# Reading the interface between a minibinder and a bacterial thioesterase

The target is a bacterial thioesterase: MSQKSYEYHLTVPASAIDVLNHVNNVVYLDWVQIAASKHWNHVTRDYFKDEDPAEERLGINKMAWVVMDHHIKYHGQAFKDDEIVVTTTVVQISGATSQRHTTIKRKGEEKVLVSTVTNWCLLKMPQGRPMRVPVEVLELF

The starting design is an 86-residue minibinder: GLGDEGLTEEEREVAANIQRVFQEPHEQMARQGGNGMELFKEAVKKHTPAARAYLRFILEFLVNDPDTPAEQRKRYAEQLAAVKAQ

Co-folded model of the target and the binder:
Amino acid sequence: MSQKSYEYHLTVPASAIDVLNHVNNVVYLDWVQIAASKHWNHVTRDYFKDEDPAEERLGINKMAWVVMDHHIKYHGQAFKDDEIVVTTTVVQISGATSQRHTTIKRKGEEKVLVSTVTNWCLLKMPQGRPMRVPVEVLELF
Amino acid sequence: GLGDEGLTEEEREVAANIQRVFQEPHEQMARQGGNGMELFKEAVKKHTPAARAYLRFILEFLVNDPDTPAEQRKRYAEQLAAVKAQ
């Protein structure tokens, strides 16, 4: 079964609210990155178990995704105590890159509050060199 | 240009600093300490030579990889040209 999409659910905390009494625009980018990280942790979860030979062979614990850019559109606003669903989808993986589309909505509503396209580059750590996405990683999505 | 092992000592230090940003456990990264590449690009705007060299290295890799999607490769090539013009 494809694991190309992932939902991250949260309640908007007071700390996310700016002086204009709505979610600070920078906070939406935080949620986008959190959702992507949680998705990665989810799809790779079996490779971080102790004594997993595939983790040692692939070096997944030595892989890091860095954002090359975000393209973000603000369509509406979220407020303190809103129930938020962040849906992140990997739409393309090629070479050393991946692209994600993310939407942020209030739970139970169809209106998209924020939408993003994020381009990522895979790095091999600790050197920080770009690396091509292994086929075994491609198959996790 | 720089190859995989062609980084200078200063450039390797910049790469290690980026690695330090991403050393936190995967769940700790979910708290958002910053976007490592965006922080790196901000350092380039402040004319840090090692940061510029490392950004060039990443961009050159992506531009020269035929599997980098065409739209993105074009954008990275534009960014690479801008970095080289500085």

The site centers on a target strand carrying V66, V67 and M68, which form a hydrophobic surface with C121 and P130. Around it, the target offers polar helix residues (Q33, S37 and N41) and salt-bridge partners (D69, R129 and R132). Every structure and binding outcome here is computed rather than measured.

## Aromatic rings on the hydrophobic surface

Binder F61, in helix 3, rests on target P130. Does F to L at position 61 weaken binding? Yes, the prediction is weaker, and the starting design stays. The mutant has no reliable placement, so we can only suspect that a flat ring covers proline better than a branched chain does.

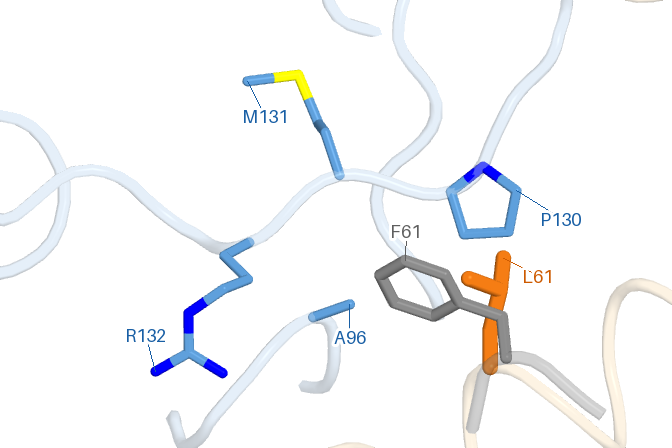
F to L at position 61, overlaid on the earlier pose, with the old side chain gray, the new one orange and target A96, P130 and R132 blue. Here and below, any dashes link polar atoms that lie close in one sampled model; the description keeps to bonds found in a majority of the models.

Binder F22, in helix 1, lies against target A64 and V66. What would you expect from F to Y at position 22? Expect weaker binding, so phenylalanine stays. No dependable pose emerges, though the added hydroxyl may be costly to bury among nonpolar groups.

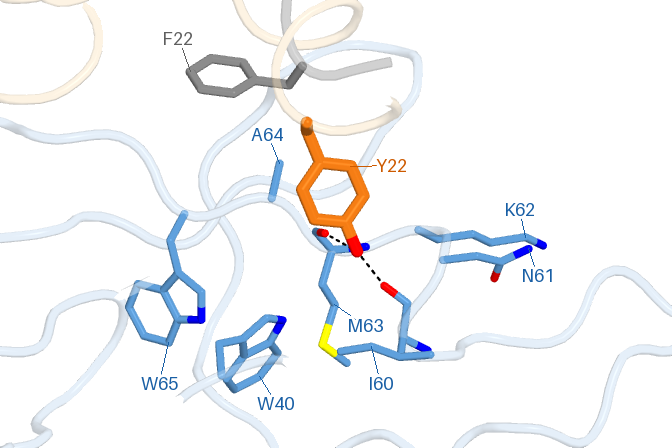
F to Y at position 22, with target W40, M63, A64 and W65.

## Helices 1 and 3 across the target's strands

Binder H26, in helix 1, hydrogen-bonds with target S37 and N41. What happens if we go with H to Q at position 26? Predicted binding improves greatly, making this the best design so far.

The binder shifts, setting Q26 against target H70. Binder Q19 leaves target M125 and P126, but the binder's N-terminal loop engages: L2 forms a backbone-to-backbone hydrogen bond with target W65, and L7 meets target K62 and M125. The gain probably reflects this whole rearrangement.

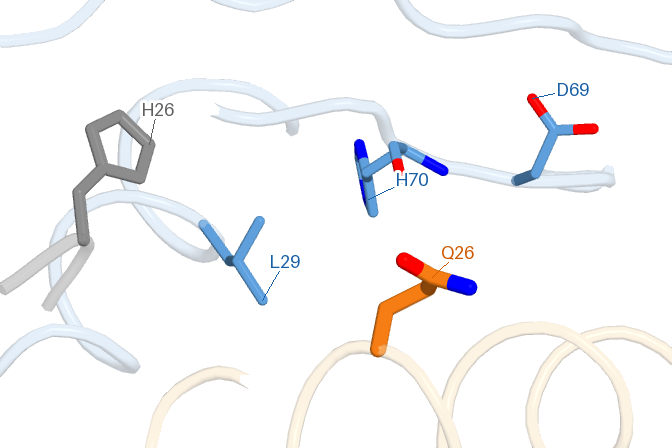
H to Q at position 26, overlaid in the new pose, with target L29, D69 and H70.

With binder Q26 now against target H70, what does Q to I at position 26 do? It severely impairs modelled binding, and glutamine stays. The pose moves again, I26 lands on target M125, and binder L2 and L7 lose their new contacts. A flexible polar side chain may fit beside target H70 better than either a ring or a branched hydrocarbon.

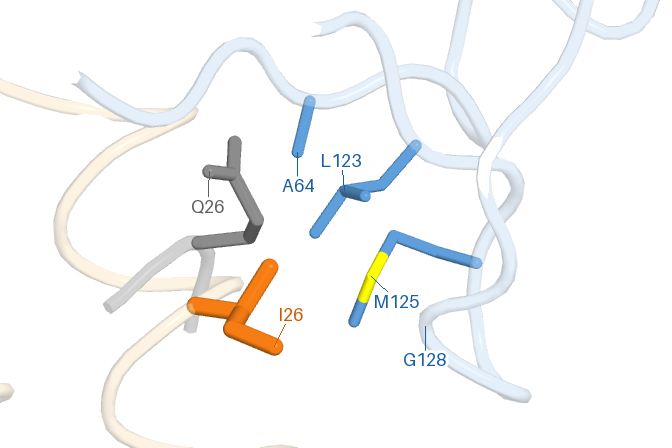
Q to I at position 26, overlaid in the new pose, with target A64, L123 and M125.

Binder I58, in helix 3, nestles among target M68, L123 and P130. Does I to R at position 58 make a weaker binder? Yes, far weaker in the prediction, and the replacement is dropped. No convincing pose is found. Arginine probably fares badly because this greasy patch cannot compensate for stripping water from its charge.

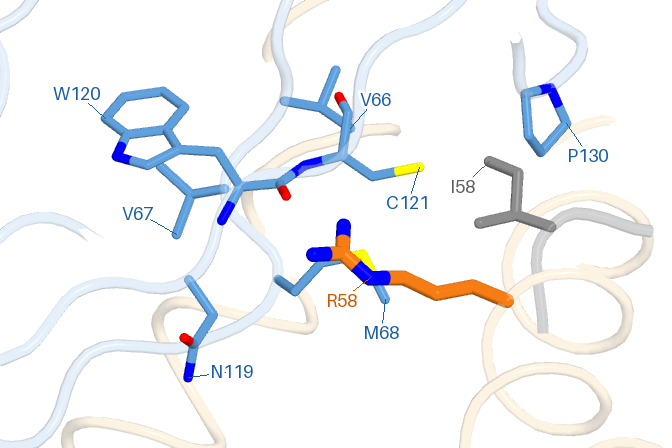
I to R at position 58, overlaid on the earlier pose, with target M68, C121 and P130.

Binder R31, in helix 1, leans on target V26. What would you expect from R to L at position 31? Expect much weaker binding, so arginine stays. Leucine finds no lasting partner, the binder shifts, and the loop contacts with target W65, K62 and M125 disappear. Arginine's long reach may help hold the pose, even though its partner is nonpolar.

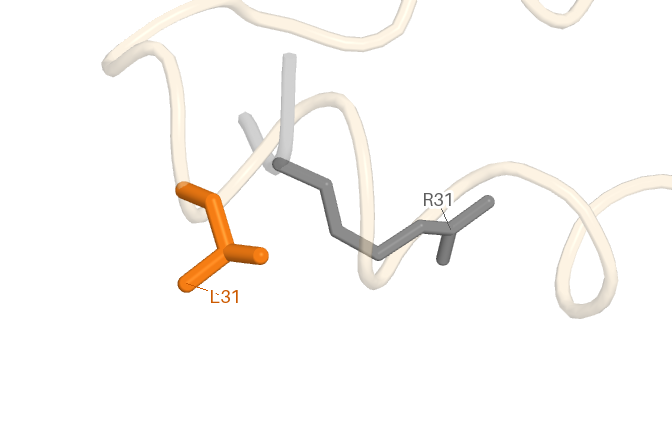
R to L at position 31, overlaid in the new pose, with no target residue close enough to draw.

Return to binder I58, among target M68, L123 and P130. What happens with I to V at position 58? Predicted binding is roughly unchanged, and isoleucine stays. Of those partners valine keeps only P130, while binder D67 gains packing against target R132. Set beside arginine, this suggests that nonpolar character matters more here than exact size.

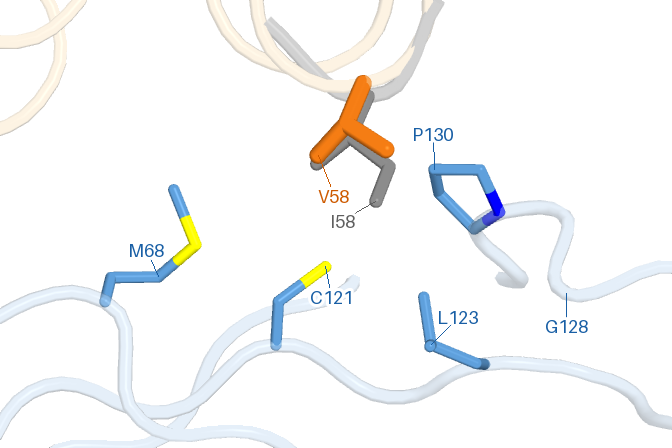
I to V at position 58, with target M68, L123 and P130.

## The N-terminal loop and helices 1 and 2

Binder G6, in the loop, only grazes target N61 and K62. What does G to N at position 6 do? It enhances predicted binding and joins Q26 in the best design so far. Asparagine settles against target F48 and N61, although binder Y54 loses its packing on target G128. The new side chain probably fills space that glycine leaves empty, and may also steady the loop.

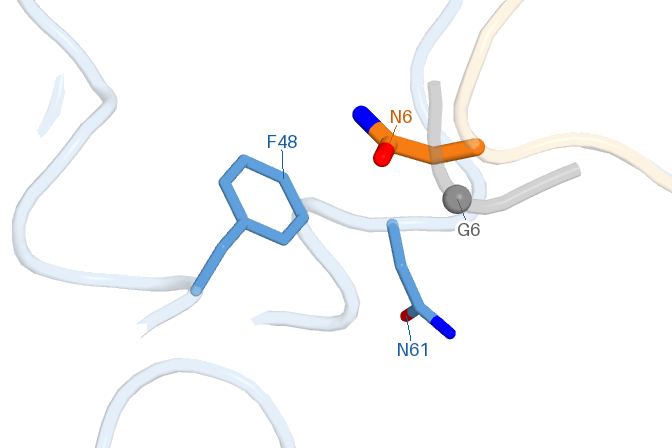
G to N at position 6, with target F48 and N61.

In the present pose, binder F22 touches target M68. Does F to Y at position 22 weaken binding in this setting? Yes, it is again predicted weaker and is not kept. Tyrosine reaches target V67 as well as M68, but binder I18 loses target L123 and binder Q19 loses target V66. Accommodating the hydroxyl seems to disturb neighboring packing.

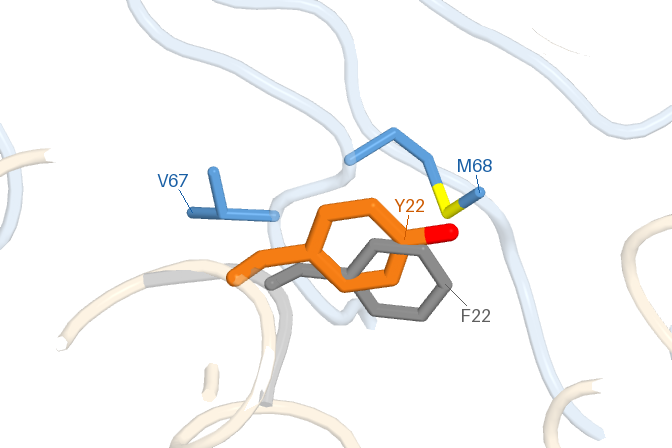
F to Y at position 22, with target V67 and M68.

Binder V44, in helix 2, has no persistent target contact. What would you expect from V to I at position 44? Expect about the same binding, with valine retained. Isoleucine finds no steady partner either, which probably explains the indifference.

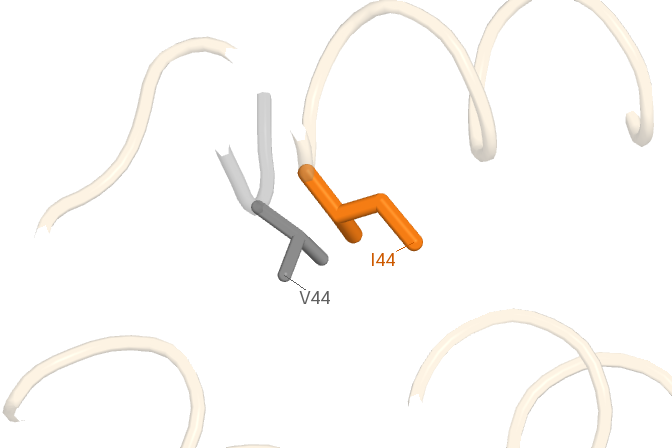
V to I at position 44, with no target residue close enough to draw.

Binder Q23, in helix 1, just brushes target Q33. What happens with Q to M at position 23? Very little, by the prediction, and glutamine stays. Methionine touches target Q33, V67 and H70, and binder E27 no longer crowds the like-charged target D30. These changes look helpful, so the contacts do not explain the flat result.

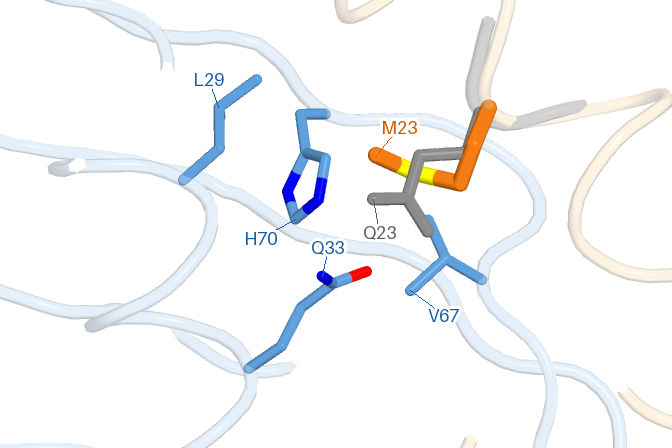
Q to M at position 23, with target Q33, V67 and H70.

Binder L2 sits in a pocket of target A36, S37, W40, W65 and W120. What does L to Y at position 2 do? It leaves computed binding about the same, and leucine stays. Tyrosine preserves the packing and the backbone bond, and adds a hydrogen bond to target R100. That bond may do little more than replace one with water.

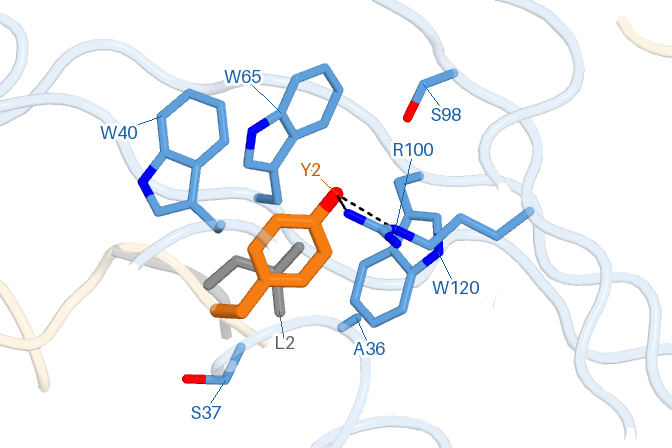
L to Y at position 2, with target W40, W65, R100 and W120.

## The flanks of the hydrophobic surface

Binder F57, in helix 3, covers target R129 and P130. Does F to D at position 57 make a weaker binder? No, it is predicted stronger, and this mutant becomes the best design so far.

Aspartate only skims target R129. Elsewhere, binder Q19 gains a hydrogen bond to target Q33, and binder D67 packs against target R132. A negative charge may suit this arginine-bearing edge, but D57 shows no salt bridge, so the explanation is tentative.

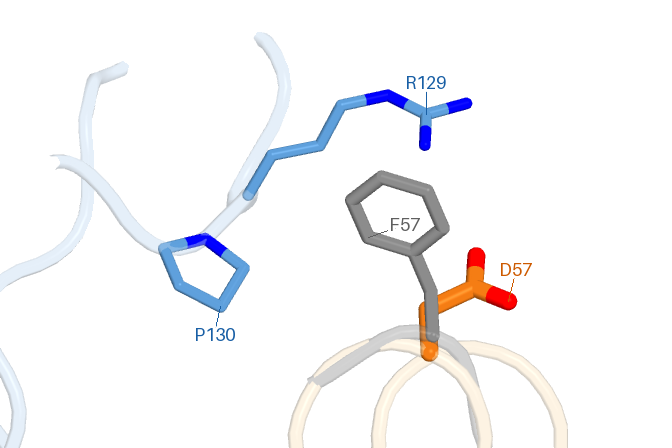
F to D at position 57, with target R129 and P130.

Binder A30, in helix 1, touches target N25 and V26, with a backbone hydrogen bond to the former. What would you expect from A to E at position 30? Expect roughly unchanged binding, so alanine stays. Glutamate instead reaches target I72 and Y74, hydrogen-bonding to the tyrosine, while binder Q26 loses target D69. Gains and losses plausibly cancel.

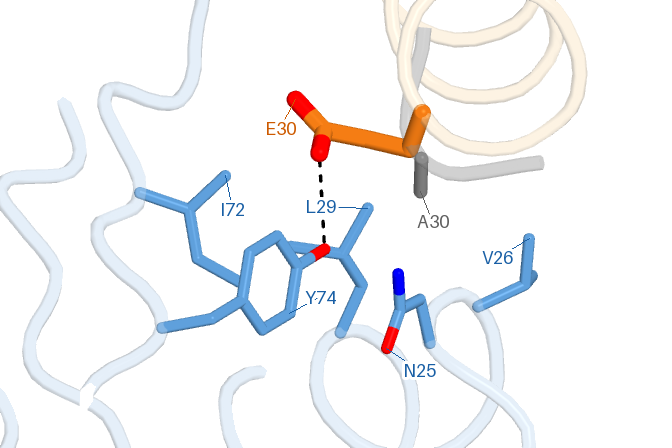
A to E at position 30, with target N25, V26, I72 and Y74.

Binder L59, in helix 3, scarcely reaches target M68. What happens with L to V at position 59? Modelled binding hardly moves, and leucine stays. Valine's contact is just as marginal, suggesting that this position contributes little.

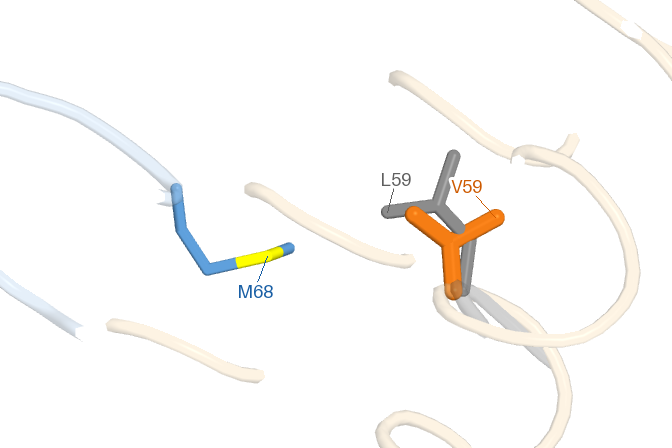
L to V at position 59, with target M68.

## Around target M125, W65 and L123

Binder L7 lies across target K62 and M125. What does L to V at position 7 do? It impairs predicted binding and is discarded. Valine makes no stable contact, and binder L2 loses target A36, S37 and W40. Leucine's extra reach apparently helps seat the rest of the loop.

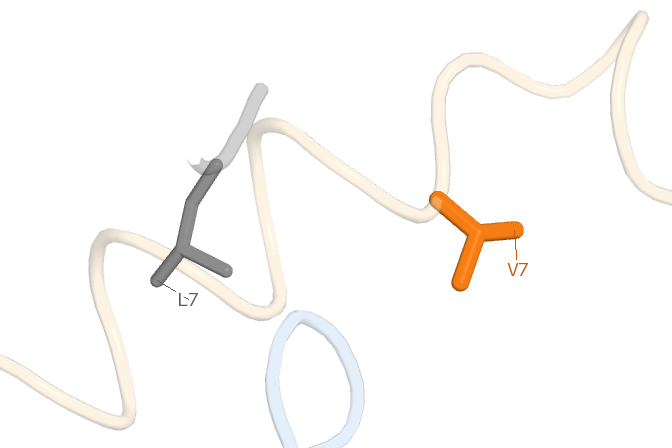
L to V at position 7, overlaid in the new pose, with no target residue close enough to draw.

Binder L2 still occupies the pocket lined by target W40, W65 and W120. Does L to M at position 2 weaken binding? No, the prediction is essentially unchanged, and leucine stays. Methionine keeps the same packing and backbone bond. As with tyrosine, a sizeable hydrophobic side chain seems sufficient.

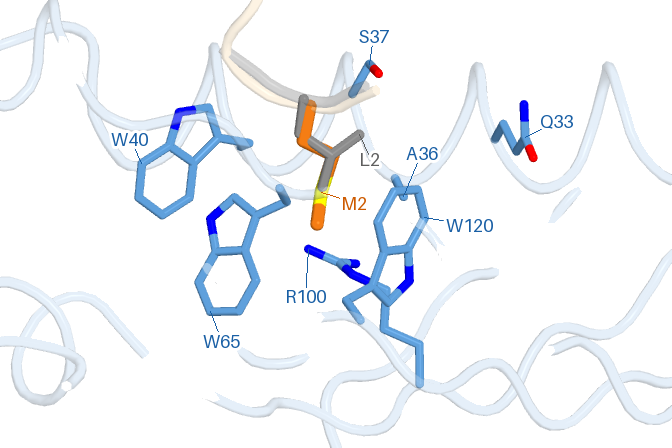
L to M at position 2, with target A36, S37, W40, W65 and W120.

Binder I18, in helix 1, presses on target L123. What would you expect from I to F at position 18? Expect weaker binding, so isoleucine stays. The ring keeps that contact, but binder I58 loses target M68 and L123, and binder F61 loses target A96. The added bulk may wedge helix 3 away from its partners.

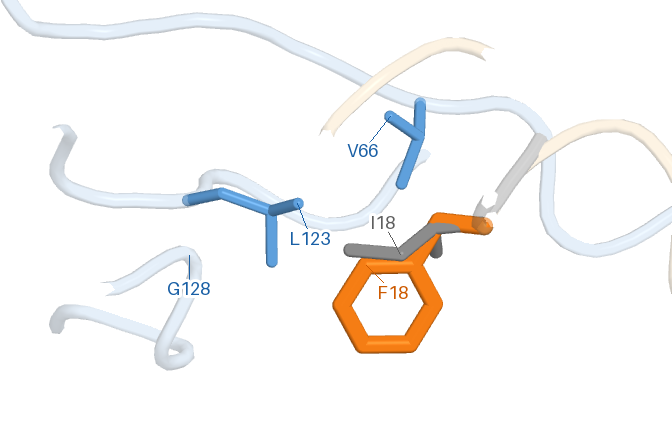
I to F at position 18, with target V66, L123 and G128.

## The whole interface

The best design overall carries H to Q at position 26, G to N at position 6 and F to D at position 57. It is predicted to bind far better than the start, with a confidently modelled interface.

Its sequence is: GLGDENLTEEEREVAANIQRVFQEPQEQMARQGGNGMELFKEAVKKHTPAARAYLRDILEFLVNDPDTPAEQRKRYAEQLAAVKAQ

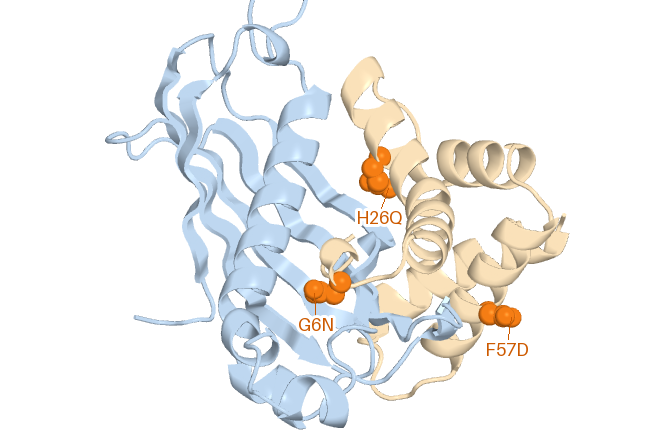
The final complex, with the target pale blue, the binder pale orange and the changed side chains as orange spheres.

What, then, does this target want? The predictions favor an anchored N-terminal loop. Binder position 2 fills the tryptophan-lined pocket with leucine, methionine or tyrosine while its backbone pairs with target W65. Asparagine at position 6 and leucine at position 7 extend that grip.

Across target M68, L123 and P130, they favor fitted nonpolar side chains: binder I18, F22, F61, and isoleucine or valine at position 58. At the edges they favor binder Q26, which in the final model hydrogen-bonds to the backbone of target H70, along with binder R31 on target V26 and binder D57 near target R129. Salt bridges from binder D65 and D67 to target R132, and from binder R75 to target D69, appear at both start and finish, though no mutant tests them.

The predictions argue against arginine at binder position 58, a hydroxyl on the ring at 22, aromatic bulk at 18, isoleucine at 26, valine at 7 and leucine at 31 or 61. Extra contacts alone are no guarantee of a predicted gain, so judge each replacement also by whether the loop and the central hydrophobic packing stay seated.